Student: The target is an HTH arsR-type domain-containing protein from Bacillota, with this sequence: MNDHKSFQTCVKIYKALGEPTRLRIVQLLGRHGELSCMELLERLQLSAGSTVSHHLRLLLDCDLLALRKEGTYHYYSLQEQMLRQYAPAIAPDHGETEPTGG

The starting antibody Fv is: VH: QVQLVQSGAEVKKPGASVKVSCKAFGYISTKDSIHWVRQAPGQGLEWVGWIDPDSGETNYAQKFQGRVTMTRDTSISTAYMELSRLRSDDTAVYYCARLYMFGDVLDIWGQGTMVTVSS VL: DIQMTQSPSSVSASVGDRVTIACRASESIGYALNWYQQRPGKAPQLLIYAAKYLHSGVPSRFSGSGSGTDFTLTINSLQPEDFATYYCQQNDNSPITFGGGTKLEIK

Folding the sequences together gives this model.
């Protein structure tokens, strides 16, 4: 059971990351931490006919993104632990800072 | 296919209340907020407020604060707007619209509910 | 509250014309500007979001541009079905606010 769910999760994640716009979304969120859809659209510089909702939905559905609501607005961020577990080569390079006194 | 279907037209006297329903068909996530927008005859669009179906949180335009109550019943995918102490200048078509979580855009609108307030 | 000002309030044009509608925000809203089309007797429909992106199914004769405080909706080669009222709407800050509308009449 757990191996089947883990395999299906891995398939979903690699399918989600196998597209240039979705990789760019991951890179932008890694750099900026948290962005709204409109802020993503501004930075992605997509053609006027493009839609980003499909891309965000795919990334959210496989748990690569977290969603935070503030009032009626939606903000997206990476679930970096998921990315490190399933696709570490793509995970943002933030340096994993441990508590200094540790 | 996603739709918002609103309750039928209402005729009310000044001082009464009206409760308009907005039922979602197809798929609408509880992450999508429901906004209410009204339009007086021959006039523009005026935002009334929103409800978050997930939390029940609401936010109302200051003009309507104290007179409007927005609620929802997630078991039947229905949002409600109740406006009390009606005045003749509340005569308008009242729309519900989904604020789609992916883009924060009002992408699906109900057909509108005409509320007429007359003596 | 962010005030949205549309101009002109109405315009008459012929089929085939290029029409430009302006929308100004009282403070910068970045790209958080949407456009809606409302045909007579119908609910508004989303046309353009984030200043320039066409909503699914919107013909390419529609385009949007601008950022900050000044935005433009352009209809190239006006068609009879484009007779409608057009609204801009900011989505940068609560409460969301709409422009006063531009009524497009086909002559």
């Amino acid at each position: 059971m757990n191996d089947h769910k883990s395999f299906q999760t891995c398939v979903k994640i690699y399918k989600a990351l196998g597209e240039p716009t979705r990789l760019r979304i991951v890179q932008l969120l890694g750099r900026h931490g948290e962005l709204s859809c409109m802020e993503l659209l501004e930075r992605l510089q997509l053609s006027a006919g493009s839609t980003v909702s499909h891309h965000l939905r795919l990334l959210l559905d496989c748990d690569l993104l977290a969603l935070r609501k503030e009032g009626t607005y939606h903000y997206y961020s990476l679930q970096e632990q998921m990315l490190r577990q399933y696709a570490p080569a793509i995970a943002p390079d933030h340096g994993e800072t441990e508590p200094t006194g540790g | 296919q996603v739709q918002l279907v609103q309750s039928g037209a209402e005729v009310k006297k000044p001082g009464a209340s009206v409760k308009v329903s907005c039922k979602a068909f197809g798929y609408i996530s509880t992450k999508d907020s429901i906004h209410w927008v009204r339009q007086a005859p021959g006039q523009g669009l005026e935002w009334v407020g929103w409800i978050d179906p997930d939390s029940g949180e609401t936010n109302y335009a200051q003009k309507f604060q104290g007179r409007v109550t927005m609620t929802r019943d997630t078991s039947i995918s229905t949002a409600y707007m109740e406006l009390s102490r009606l005045r003749s200048d509340d005569t308008a078509v009242y729309y519900c619209a989904r604020l789609y979580m992916f883009g924060d855009v009002l992408d699906i609108w109900g057909q509108g509910t005409m509320v007429t307030v007359s003596s | 509250d962010i005030q949205m000002t549309q101009s002109p309030s109405s315009v008459s044009a012929s089929v085939g014309d290029r029409v430009t509608i302006a929308c100004r925000a009282s403070e910068s809203i970045g790209y958080a500007l949407n456009w809606y089309q409302q045909r007579p007797g119908k609910a508004p429909q989303l046309l353009i979001y984030a200043a320039k992106y066409l909503h699914s199914g919107v013909p390419s004769r529609f385009s949007g541009s601008g950022s900050g405080t000044d935005f433009t909706l352009t209809i190239n080669s006006l068609q009879p079905e484009d007779f409608a009222t057009y609204y801009c709407q900011q989505n940068d800050n609560s409460p969301i606010t709409f422009g006063g509308g531009t009524k497009l009449e086909i002559k």

Tutor: All the structures and binding effects discussed here are computed predictions, not measurements.

Student: Numbering each chain sequentially, what does heavy-chain L99->P + light-chain Y49->N do?

Tutor: It is predicted to weaken binding greatly. In the starting design, heavy-chain L99 in CDR-H3 rests against target T72, while light-chain Y49, a framework residue, touches target L41 and hydrogen-bonds to the S50 backbone. Proline may distort the loop, and asparagine may be too short to replace tyrosine. The variant has no reliable bound model to show which matters, and the parent sequence stays.

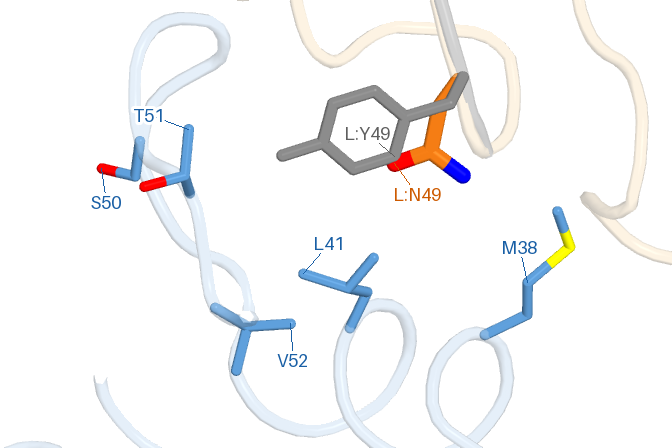
Light-chain Y49->N, overlaid on the parent's pose, with the old side chain gray, the new one orange and target residues including L41 and S50 blue. In every panel, a dashed line is a polar contact in that particular model; the text counts only contacts that most of the models share.

Student: What about heavy-chain F102->E + light-chain Y53->M?

Tutor: This variant ranks far lower and is dropped. Heavy-chain F102 in CDR-H3 nestles among target S53, L56, R57, L60 and Y76, where burying a charge is probably costly. Light-chain Y53 in CDR-L2 lies along target L41 and the L46 to A48 loop, making backbone hydrogen bonds that methionine cannot reproduce. The new contacts are uncertain, and either mutation could be responsible.

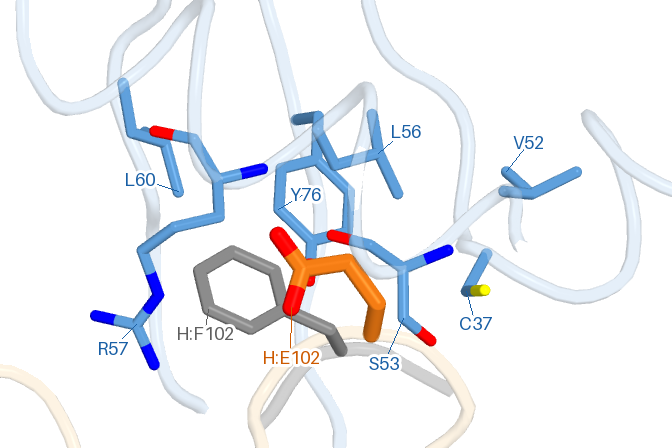
Heavy-chain F102->E among target S53, L56, R57, L60 and Y76.

Student: And heavy-chain F102->I + D104->L, both in CDR-H3?

Tutor: Predicted affinity falls steeply, so neither is kept. Heavy-chain D104 sits against target Y73 and hydrogen-bonds to both the backbone and side chain of H74, which a leucine side chain cannot do. Isoleucine remains hydrophobic but may fill the phenylalanine's space poorly. This is inferred from the parent, since the variant cannot be placed confidently.

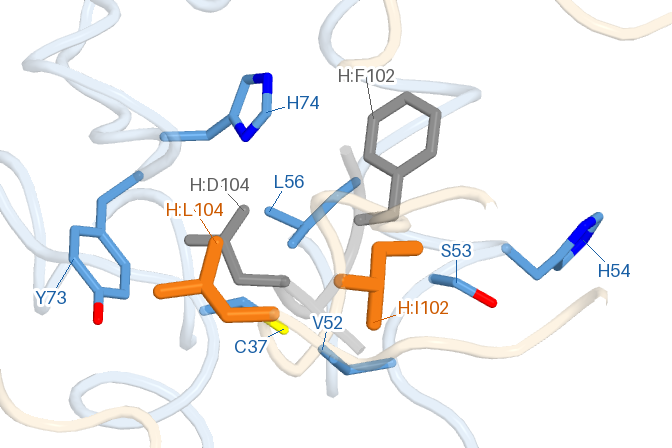
Heavy-chain F102->I + D104->L, overlaid on the parent's pose, near target S53, L56, Y73 and H74.

Student: How does light-chain Y53->G + N93->S fare?

Tutor: It is predicted to be very harmful, and the parent sequence stands. Glycine removes the ring and hydroxyl that engage target L41 and L46, whereas light-chain N93 in CDR-L3 only grazes target Y73. The tyrosine is the likelier cause, though the mutations come together and their bound arrangement is unclear.

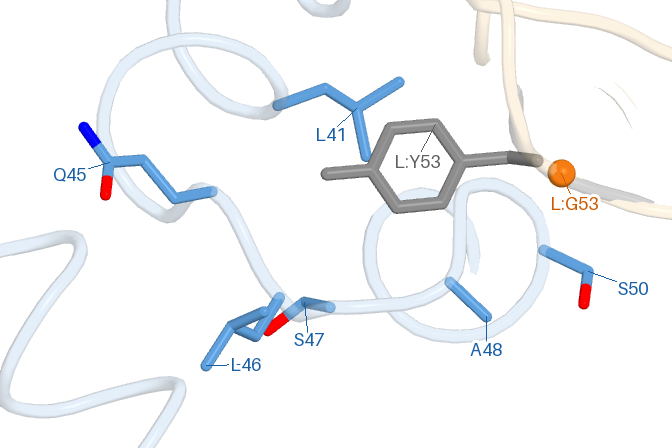
Light-chain Y53->G beside target L41, L46, S47 and A48.

Student: What happens with heavy-chain L99->Y + F102->I?

Tutor: The pair ranks far below the parent and is set aside. Tyrosine may crowd target T72, where leucine fits, and isoleucine again takes the aromatic ring away from the target helix carrying L56 and R57. No dependable complex emerges to confirm either idea.

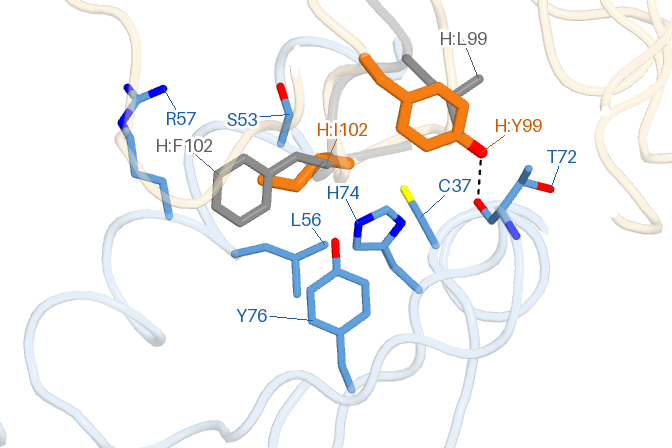
Heavy-chain L99->Y + F102->I with target S53, L56, R57 and T72.

Student: In CDR-H1, what does heavy-chain K31->D + S33->F do?

Tutor: Binding is predicted to weaken sharply, leaving the parent in place. Heavy-chain S33 hydrogen-bonds to target T72, and phenylalanine replaces its hydroxyl with considerable bulk. Heavy-chain K31 bonds to target H74 through its own backbone, so the charge reversal is harder to judge, especially without a trustworthy model of the variant.

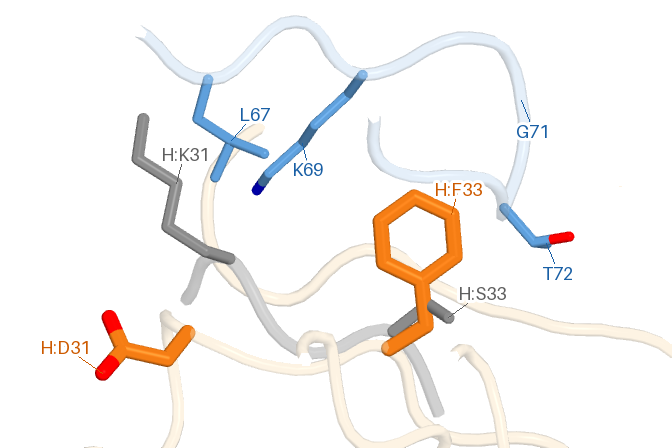
Heavy-chain K31->D + S33->F near target L67, K69, G71 and T72.

Student: How about heavy-chain M101->Q + light-chain N91->Q?

Tutor: That is predicted to be harmless but no help, so it is not carried forward. In CDR-H3, glutamine keeps methionine's contact with target H74 and its backbone hydrogen bond to Y76, but loses L67. In CDR-L3, glutamine keeps the backbone bond to target Y73, loses the side-chain bond and reaches M38. Light-chain Y53 and L54 also let go of target A48. The surviving backbone bonds may explain the tolerance, as they need no particular side chain.

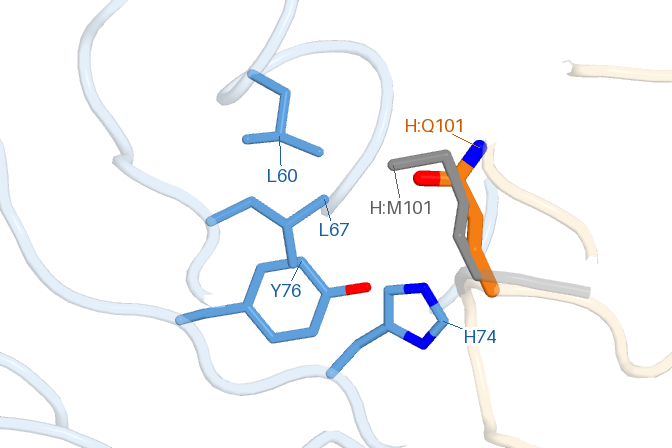
Heavy-chain M101->Q with target L60, L67, H74 and Y76.

Student: What comes of light-chain Y31->I + K52->R?

Tutor: Predicted affinity rises, and this becomes the parent sequence. In CDR-L1, isoleucine keeps tyrosine's contact with target E42 and adds L41, a natural hydrophobic partner. In CDR-L2, lysine only brushes the target loop, whereas arginine hydrogen-bonds to its backbone at L46. Either mutation, or both, could supply the gain.

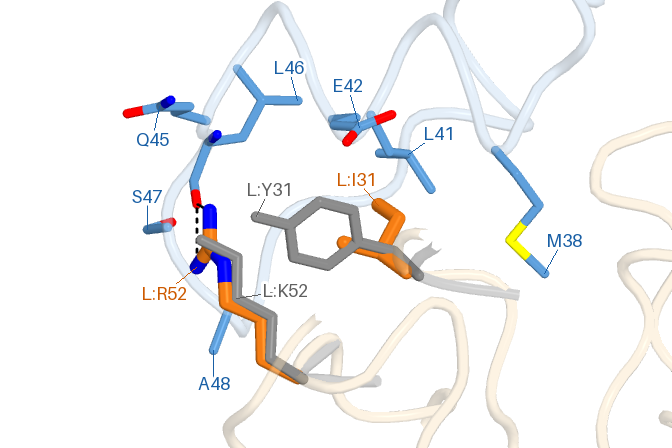
Light-chain Y31->I + K52->R near target L41, E42, Q45 and L46.

Student: And heavy-chain G103->I alone?

Tutor: It is predicted to strengthen binding and joins the parent sequence. This CDR-H3 glycine hardly reaches target C37 and M38, while isoleucine settles against C37 and S53, probably filling spare space. Its neighbours adjust too: heavy-chain M101 gains a backbone hydrogen bond to target H74, and heavy-chain F102 trades its packing against target Y76 for a backbone bond.

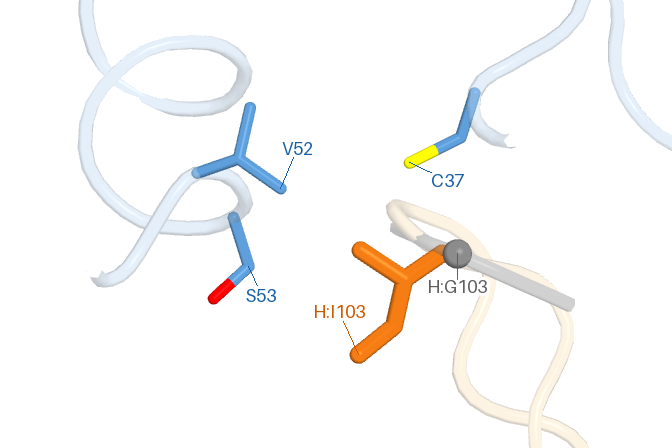
Heavy-chain G103->I beside target C37, V52 and S53.

Student: What does heavy-chain I103->W do at that same position?

Tutor: It ranks far lower, so isoleucine stays. Tryptophan still meets target C37 and S53 and extends to L41, G49 and V52. However, heavy-chain F102 loses its backbone bond to target Y76, heavy-chain D104 its packing against target H74, and light-chain Y53 its packing against target L46. The large ring may push its surroundings out of place, so touching more of the target need not mean fitting better.

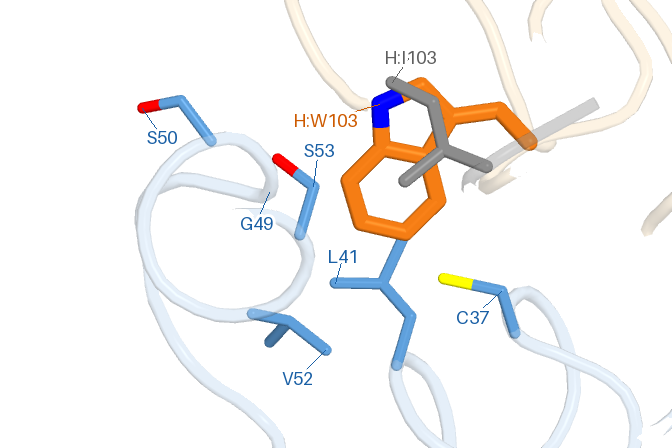
Heavy-chain I103->W among target C37, L41, G49, V52 and S53.

Student: What about heavy-chain Y100->H + D104->Y?

Tutor: This CDR-H3 pair is predicted to be very harmful and is discarded. Heavy-chain Y100 hydrogen-bonds to target R57, which the shorter histidine may not reach. Replacing the compact aspartate with tyrosine probably disrupts the bonds to target H74. With the variant's placement unresolved, both explanations remain tentative.

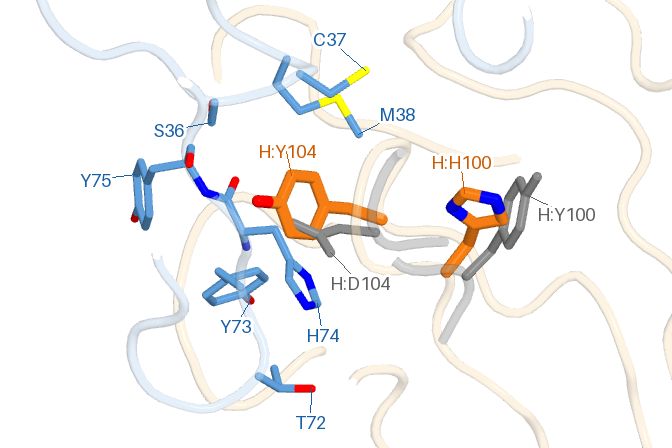
Heavy-chain Y100->H + D104->Y, overlaid on the parent's pose, near target M38, Y73 and H74.

Student: How does light-chain G30->R + R52->K compare?

Tutor: It ranks higher and becomes the parent sequence. The CDR-L1 glycine has no lasting target contact, but arginine lies along target M38 and E42 and forms a salt bridge with E39. The restored light-chain K52 keeps the bond to the target L46 backbone. Elsewhere, light-chain I31 gains target M38, and heavy-chain Y100 loses its bond to target R57. A positive charge on this acidic helix plausibly explains the gain, although no variant isolates it.

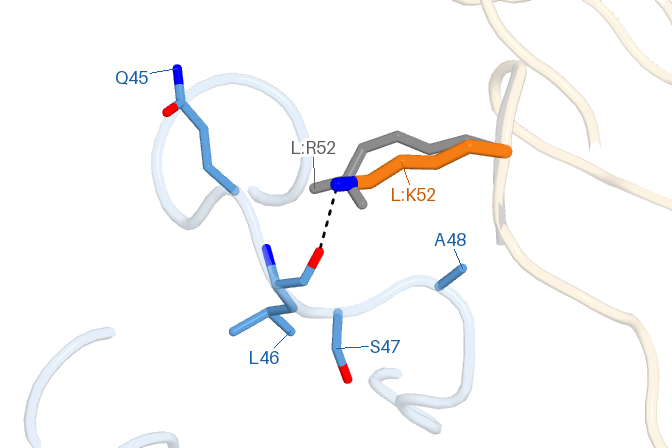
Light-chain R52->K beside target Q45, L46, S47 and A48.

Student: And light-chain R30->K + N93->R?

Tutor: Predicted affinity falls, so the parent is retained. Lysine still touches target E42 but loses M38 and the E39 salt bridge, suggesting that charge alone cannot replace arginine's reach and broad tip. Light-chain R93, like the asparagine, only skims target Y73, though it could share the blame.

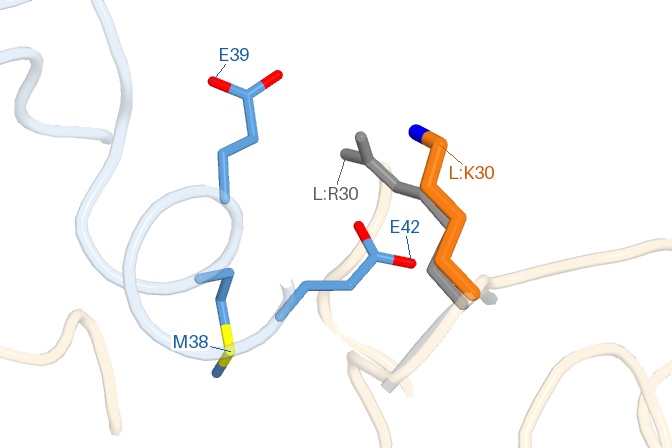
Light-chain R30->K with target M38, E39 and E42.

Student: What is the effect of light-chain N91->G + N93->V?

Tutor: The ranking is about level, and the parent stays. Glycine gives up side-chain contact with target Y73 but preserves the backbone hydrogen bond, which may be what matters here. Valine remains at the fringe of that same tyrosine.

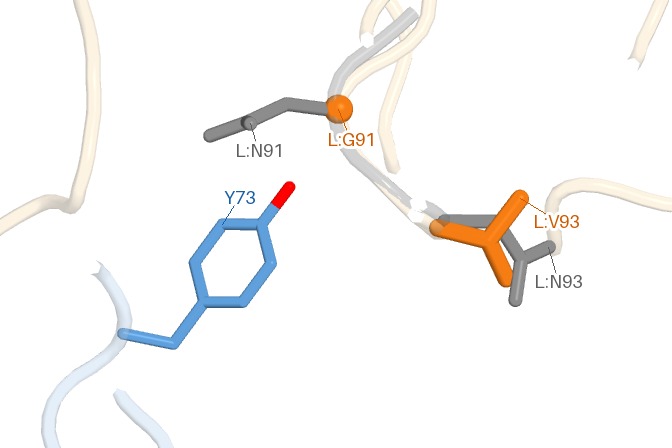
Light-chain N91->G + N93->V beside target Y73.

Student: What about heavy-chain M101->Q by itself?

Tutor: Predicted affinity is essentially unchanged, and methionine is kept. Glutamine holds the packing and backbone bond with target H74 but drops the bond to Y76, while heavy-chain F102 slips from target S53 and L56. The contacts do not explain why those losses cost so little.

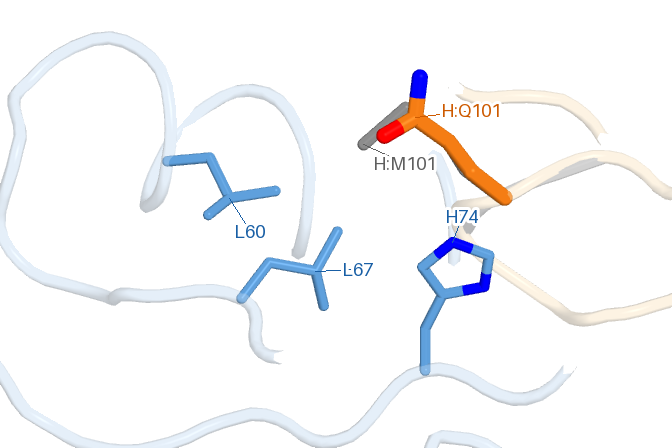
Heavy-chain M101->Q near target L60, L67 and H74.

Student: Which design ranks highest overall?

Tutor: The one carrying heavy-chain G103->I + light-chain G30->R + Y31->I. It ranks far above the start, and its interface is predicted with confidence. Its sequence is: VH: QVQLVQSGAEVKKPGASVKVSCKAFGYISTKDSIHWVRQAPGQGLEWVGWIDPDSGETNYAQKFQGRVTMTRDTSISTAYMELSRLRSDDTAVYYCARLYMFIDVLDIWGQGTMVTVSS VL: DIQMTQSPSSVSASVGDRVTIACRASESIRIALNWYQQRPGKAPQLLIYAAKYLHSGVPSRFSGSGSGTDFTLTINSLQPEDFATYYCQQNDNSPITFGGGTKLEIK

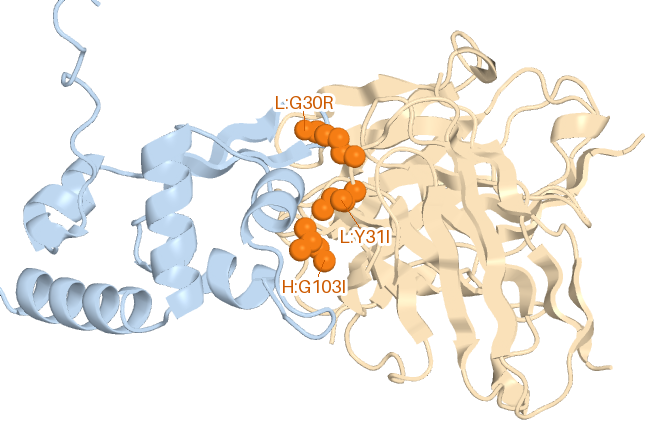
The whole final complex, with the target pale blue, the binder pale orange and side chains that differ from the start as orange spheres.

Student: What does this target want from a binder?

Tutor: In the heavy chain, the predictions favor aromatic F102 against the target helix from S53 to L60, a medium-sized hydrophobic residue at 103 beside target C37, and D104 hydrogen-bonding to target H74. Heavy-chain S33, H35, W50 and L99 surround target T72, while heavy-chain D52 and D54 pair with target K69.

In the light chain, they favor arginine at 30 facing target E39 and E42, isoleucine at 31 against target M38 and L41, and tyrosines at 49 and 53 covering target L41 and the nearby loop. Heavy-chain 101 and light-chain 91, which bond through their backbones, tolerate the replacements tried.

They disfavor tryptophan at heavy-chain 103. They also argue against stripping out the interface's F102, Y49 and Y53 rings on the binder, or putting bulky residues at heavy-chain S33 and D104, though that evidence comes from paired mutations.